The target is L-rhamnose mutarotase from Alphaproteobacteria.

Target sequence: MSQRVCLALDLVDDQELISAYEKWHRVGNVPVEIVKSIADFGVENMEIFRAGNRMFMIMDVADNFSENVKAEADSKNPHVQKWGELMKKFQQPIPAAGPDGTWFPMENIYRLTDHIAYYKDKS

Starting minibinder sequence: MSELQEQVALYELVYRKLEESDPGSPSYKRAMAILEAMTETMLLQNGEDGTIEELIARARREQ

Backbone model:
């Protein structure tokens, strides 16, 4: 059974740099080593959406996913380190994350199926 | 278009932003930092022994 993780991050608000960031994420432009660093460590799927300079990431992670195991592997992977340094040049933290922040966790505040279940129990 | 050709096009786009920016401005510093990081990523992906100039030349020959 997988878990859903949702995060937010901003891009520097420059249309040409936003375009370059999106092009770096086209199939073929992301190094295979980056794709492996994600897929081989329990991330079953990952999507990034953009509206203006605001981004939203959804991940589906396996039940055995360990942030610590992935972070340890990433710290020793020069491809991940260089890619991360490149990505950081296009990015900026959202206000809630503080000046040193990166992808910042989002809180779930509403789930329709919980509400449907509540009303079914009252019938 | 090949992956190298697209990467070179992105490099040239950021280089143009560098040229358009006032030296020492935040925009100039960001463009320079991006070009440096792009160079490192592109060399790692396409051959660590080469130079960015060699990669650009290779991409242009593929056109």

Every structure and binding outcome here comes from prediction rather than measurement.

## Positions 30 and 34

What happens when the binder's second helix takes p.Arg30Gln and p.Ile34Met? Predicted binding is much weaker. Originally, Arg30 touches target Val12 and hydrogen-bonds to the backbone of target Lys89, while Ile34 nestles against target Leu17, Lys89 and Phe90. The variant cannot be placed reliably on the target, and either change could be responsible.

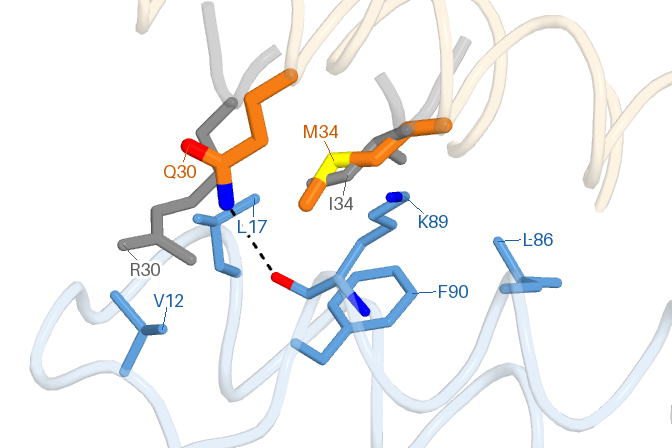
Changes p.Arg30Gln and p.Ile34Met, with old side chains gray, new ones orange, and target Val12, Leu17, Leu86, Lys89 and Phe90 blue. The close-ups each come from a single predicted structure, whose polar contacts are dashed; the discussion ignores those that don't recur across predictions.

## Isoleucine at 10

Does moving a methyl branch, through p.Leu10Ile in the first helix, matter? The variant is predicted to bind far more tightly and becomes the parent sequence, on which further changes build. Both isomers lie against target Ala20, Lys23 and Trp24, so isoleucine may simply fit this surface better. Elsewhere, binder Glu40 gains a salt bridge to target Lys82, although binder Thr41 loses touch with target Trp24.

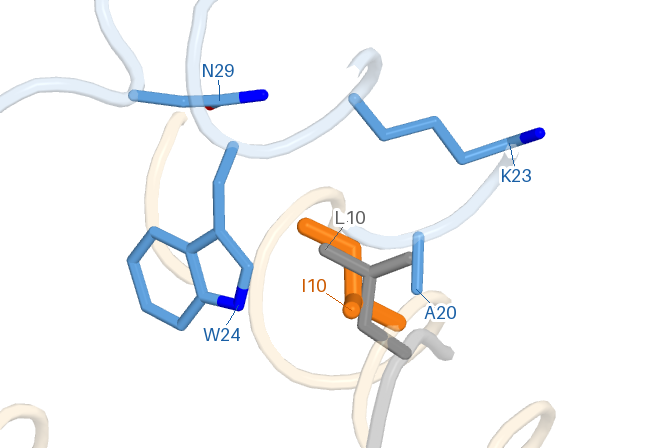
The p.Leu10Ile change beside target Ala20, Lys23 and Trp24.

## Phenylalanine at 10

How does an aromatic ring fare there, with p.Ile10Phe? It is expected to reduce affinity sharply, so Ile10 stays. No dependable binding arrangement emerges, possibly because the rigid ring is too bulky for the space beside target Ala20, Lys23 and Trp24.

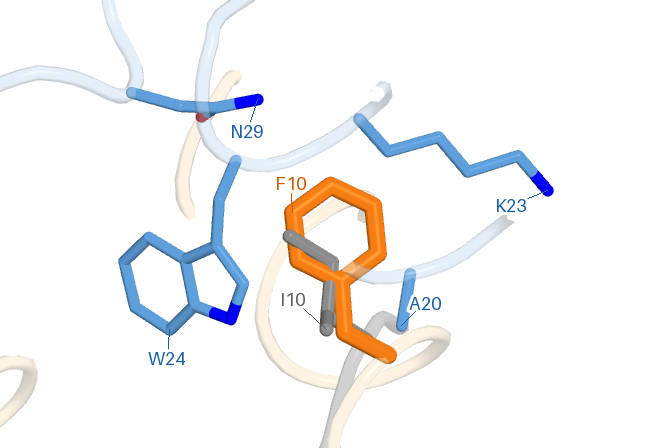
Target Ala20, Lys23 and Trp24 around p.Ile10Phe.

## Positions 3 and 20

What if the first helix sheds two negative charges through p.Glu3Leu and p.Glu20Gln? The pair is predicted to impair binding and is set aside. Leu3 touches target Gly28 just as glutamate does. Gln20 removes a like-charge pairing with target Glu16 but finds no lasting contact of its own. That relief would ordinarily be favorable, so the contacts do not explain the loss.

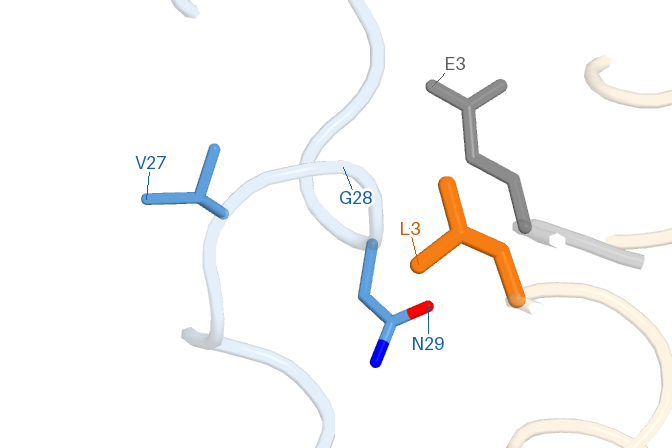
The p.Glu3Leu change near target Val27, Gly28 and Asn29.

## Methionine at 10

Does a flexible side chain, introduced by p.Ile10Met, suit this site? Predicted binding is far weaker, and the parent sequence keeps isoleucine. Methionine still meets target Ala20, Lys23 and Trp24, and binder Thr41 and Met42 even gain contact with that tryptophan. The likely difference is shape: a long, unbranched chain may fit less snugly and cost more to hold still.

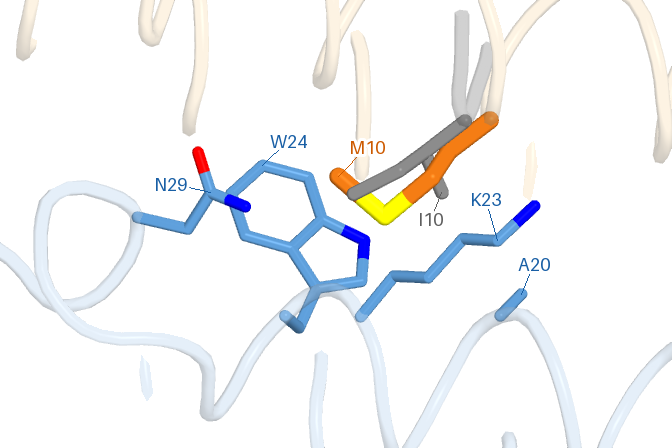
The p.Ile10Met change against target Ala20, Lys23 and Trp24.

## Methionine at 6

What does p.Glu6Met do in the first helix? It is expected to reduce affinity and is not kept. Glu6 forms a salt bridge with target Arg26 and touches target Asn29, whereas methionine rests against target Lys23 and Arg26. Nonpolar contact with these basic residues seems a poor substitute for a complementary charge.

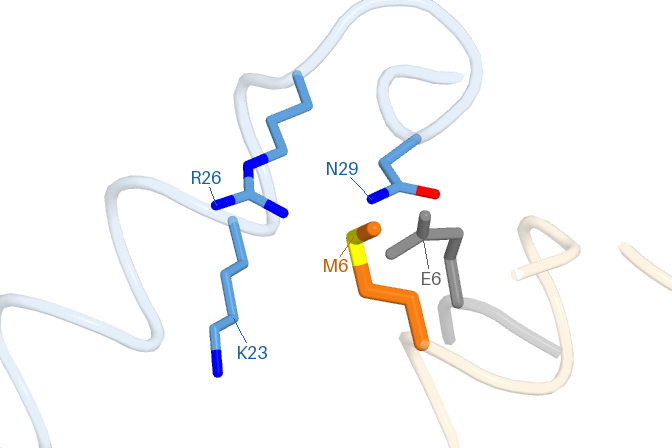
Target Lys23, Arg26 and Asn29 around p.Glu6Met.

## Positions 13 and 44

Can each helix trade a leucine for asparagine, through p.Leu13Asn and p.Leu44Asn? This variant is predicted to bind more weakly, leaving the parent sequence unchanged. Leu13 leans on target Glu16, and Leu44 on target His79 and Lys82. The polar asparagines only graze Glu16 and Lys82, respectively. Lost packing is a plausible cause, though each site's share is unknown.

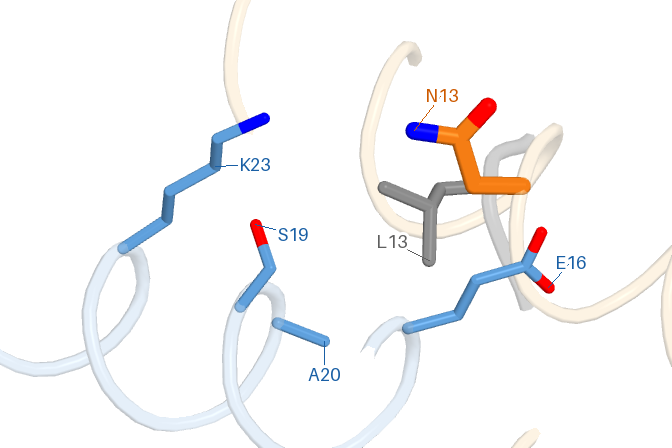
The p.Leu13Asn change near target Glu16, Ser19, Ala20 and Lys23.

## Positions 3 and 41

What follows from pairing p.Glu3Gln with p.Thr41Val? Together they are expected to enhance affinity greatly, and both enter the parent sequence. In the second helix, Thr41 touches only target Leu86. Valine replaces its hydroxyl with a methyl and also reaches target Trp24, Lys82 and Trp83, a largely nonpolar setting that probably suits it.

Meanwhile, Gln3 turns a simple contact with target Gly28 into a backbone hydrogen bond, and binder Gln7 gains one to target Asn29. Binder Glu6 loses its salt bridge to target Arg26. Neither change can take the credit alone.

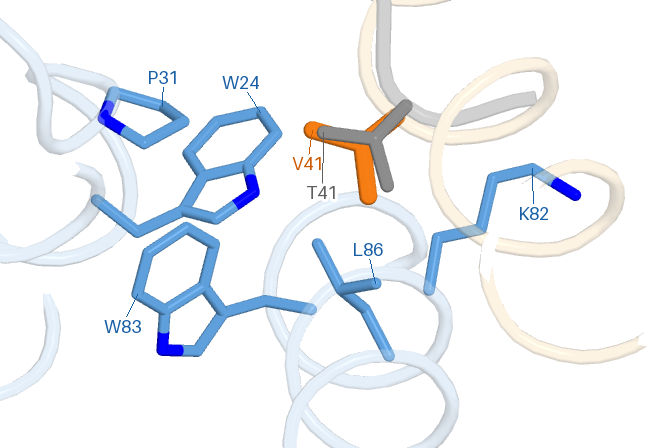
The p.Thr41Val change among target Trp24, Lys82, Trp83 and Leu86.

## Isoleucine at 7

How does the first helix respond to p.Gln7Ile? The change is predicted to impair binding and is dropped. Isoleucine preserves contact with target Trp24 but lacks the amide that hydrogen-bonds to the backbone of target Asn29. Binder Val41 also slips away from Trp24. These losses apparently outweigh a restored salt bridge between binder Glu6 and target Arg26.

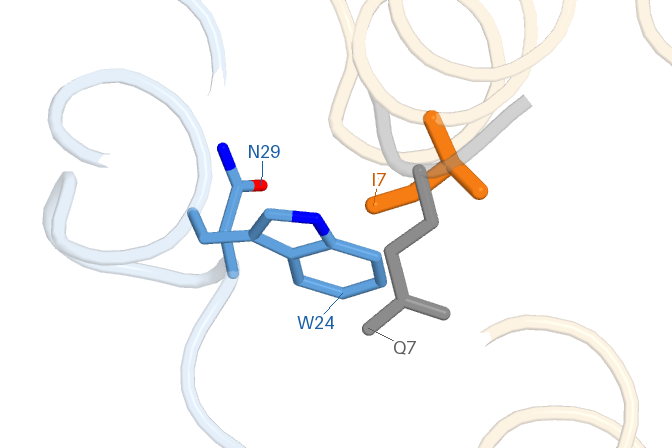
Target Trp24 and Asn29 beside p.Gln7Ile.

## Positions 3 and 30

What comes of the reversion p.Gln3Glu alongside p.Arg30Ser? Predicted binding is about the same, and the parent sequence stands. Glu3 gives up the backbone hydrogen bond to target Gly28. Ser30 gives up the one to target Lys89 and scarcely reaches target Val12 and Leu17. New hydrogen bonds, from binder Ser27 to target Asp14 and binder Gln45 to target His79, may compensate. Tolerance of Glu3 hints that Val41 supplies much of the earlier gain.

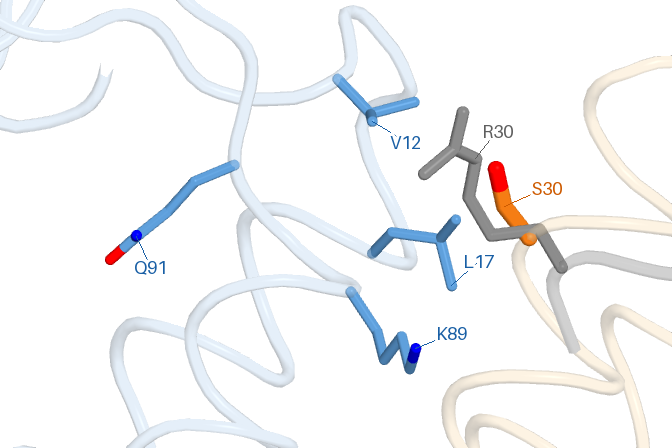
The p.Arg30Ser change near target Val12, Leu17 and Lys89.

## Positions 7 and 13

How do p.Gln7Trp and p.Leu13Glu perform together? They are predicted to improve binding, and both join the parent sequence. Tryptophan keeps glutamine's contact with target Trp24 and its hydrogen bond to the backbone of target Asn29, while spreading its ring over Asn29 and target Pro31. Glu13 leaves target Glu16, which leucine touches, and adds a salt bridge to the existing contact with target Lys23. Broader packing and charge pairing may both contribute, as may the returning bridge between binder Glu6 and target Arg26.

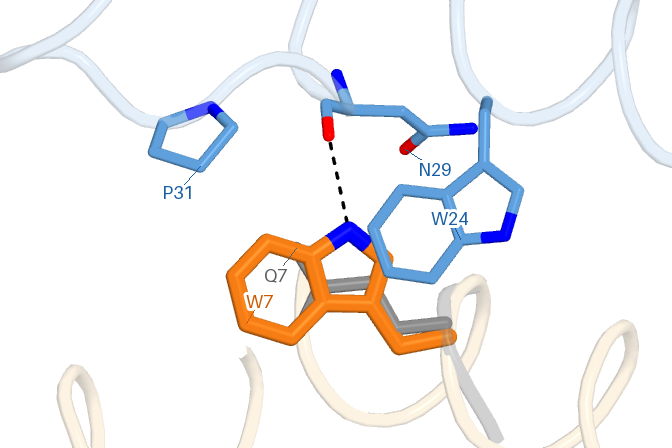
The p.Gln7Trp change against target Trp24, Asn29 and Pro31.

## Positions 38 and 44

What if the second helix carries p.Met38Gln and p.Leu44Val? The variant is predicted to bind much more weakly and is discarded. In the parent sequence, Met38 lies against target Trp24 and Leu86, and Leu44 against target Pro78, His79 and Lys82. Disturbing both patches may remove too much nonpolar packing, but the modelled complex is too uncertain to show new contacts.

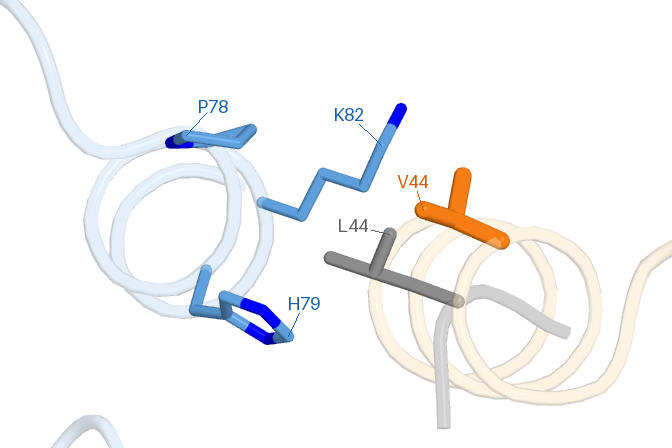
The p.Leu44Val change, overlaid on the parent's pose, near target Pro78, His79 and Lys82.

## Positions 29 and 38

How does p.Met38Gln fare with p.Lys29Asp instead? Expected affinity is essentially unchanged, and neither change is adopted. Binder position 29 has no persistent target contact with either side chain. Gln38 maintains methionine's packing against target Trp24 and Leu86 and adds a hydrogen bond to that tryptophan. A polar side chain of similar length therefore appears acceptable here.

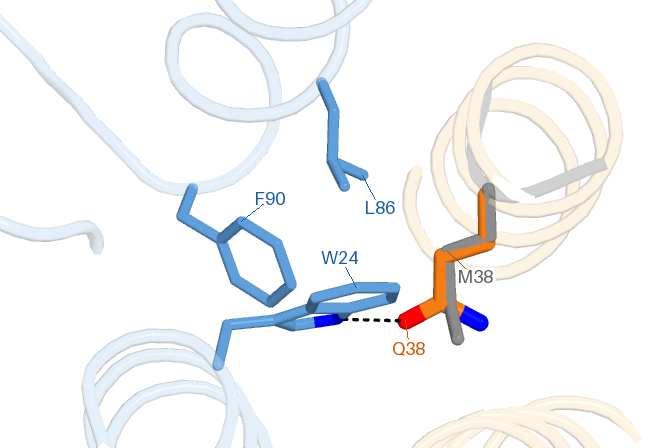
Target Trp24, Leu86 and Phe90 around p.Met38Gln.

## Positions 6 and 13

What is the effect of neutralizing two glutamates with p.Glu6Met and p.Glu13Gln? Predicted binding falls steeply, so both glutamates remain. In the parent sequence, they pair with target Arg26 and Lys23, respectively. The variant has no trustworthy placement, but neither replacement can form a salt bridge, suggesting that this basic patch favors acidic partners.

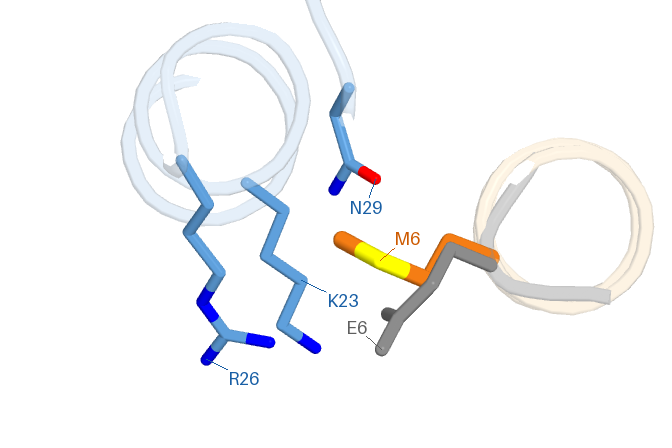
The p.Glu6Met change, overlaid on the parent's pose, beside target Lys23, Arg26 and Asn29.

## Positions 44 and 51

What happens when p.Leu44Val accompanies the loop change p.Thr51Arg? The combination is expected to reduce affinity and is left behind. Binder position 51 makes no steady contact before or after. The shorter Val44 retains target His79 and Lys82 but misses Pro78, and binder Glu6 loses its bridge to target Arg26. Leucine's reach probably matters. The loss is milder than when Val44 accompanies Gln38, so those two changes may compound each other.

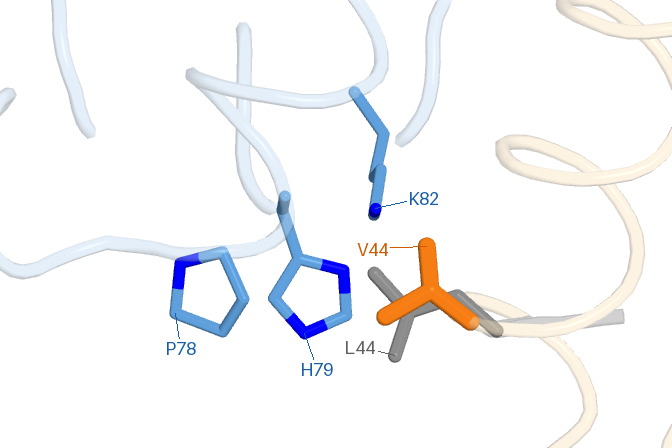
Target Pro78, His79 and Lys82 beside p.Leu44Val.

## Positions 30 and 40

Do p.Arg30Leu and p.Glu40Asp make a difference in the second helix? Predicted binding holds roughly level, and the parent sequence is retained. Leu30 preserves contact with target Val12 and Leu17 and rests against target Lys89 instead of hydrogen-bonding to its backbone. Asp40, though shorter than glutamate, keeps both the packing and the salt bridge with target Lys82. Each replacement seems to cover most of its predecessor's role.

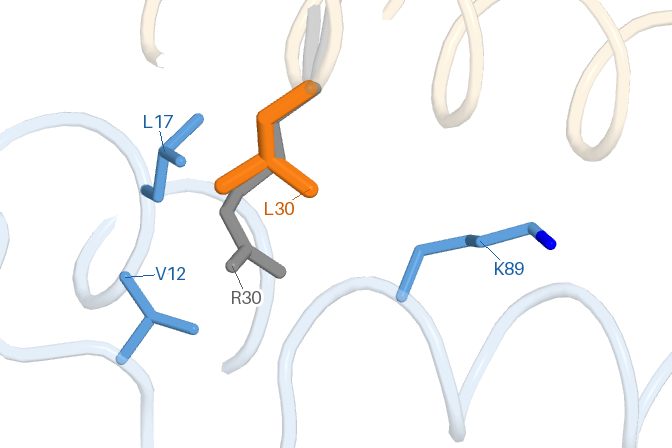
The p.Arg30Leu change among target Val12, Leu17 and Lys89.

## Positions 7 and 38

How does the interface take the aromatic changes p.Trp7Tyr and p.Met38Trp? They are predicted to impair binding severely and are not kept. Binder Trp7 and Met38 both touch target Trp24 in the parent sequence. Tyrosine may fail to reproduce the hydrogen bond to target Asn29, or Trp38 may crowd target Trp24 and Leu86. Without a reliable model of the complex, both ideas remain conjecture.

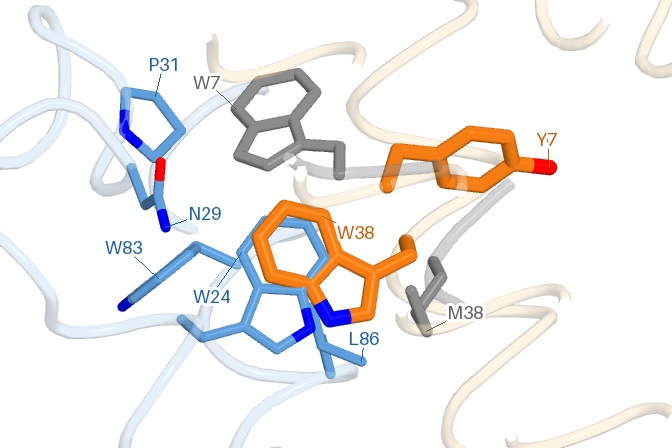
Changes p.Trp7Tyr and p.Met38Trp, overlaid on the parent's pose, with target Trp24, Asn29, Pro31, Trp83 and Leu86.

## What the predictions favor

The best design carries p.Glu3Gln, p.Gln7Trp, p.Leu10Ile, p.Leu13Glu and p.Thr41Val, and is predicted to bind far more tightly than the starting minibinder.

Final sequence: MSQLQEWVAIYEEVYRKLEESDPGSPSYKRAMAILEAMTEVMLLQNGEDGTIEELIARARREQ

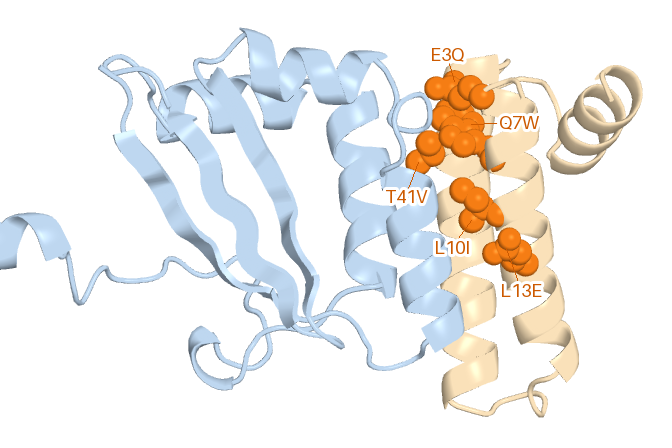
The whole final complex, with the target pale blue, the binder pale orange, and side chains that differ from the start as orange spheres.

The predictions favor closely fitted packing around target Trp24: isoleucine at binder position 10, probably valine at 41, and methionine or glutamine at 38. Binder position 7 does best with a side chain that both packs and hydrogen-bonds to the backbone of target Asn29, as tryptophan does. Binder Ile34 extends the nonpolar surface toward target Leu17 and Phe90, and binder Leu44 toward target Pro78.

Around this core, the favored design places acidic side chains at binder positions 6, 13 and 40, opposite target Arg26, Lys23 and Lys82. Binder positions 3 and 30 appear more accommodating, though not every combination tried there is tolerated.

The predictions argue against phenylalanine or methionine at binder position 10, isoleucine at 7, and methionine at 6. With less certainty, because the evidence comes from paired changes, they also disfavor replacing binder Ile34, putting a bulky ring at 38, or making position 44 shorter or polar.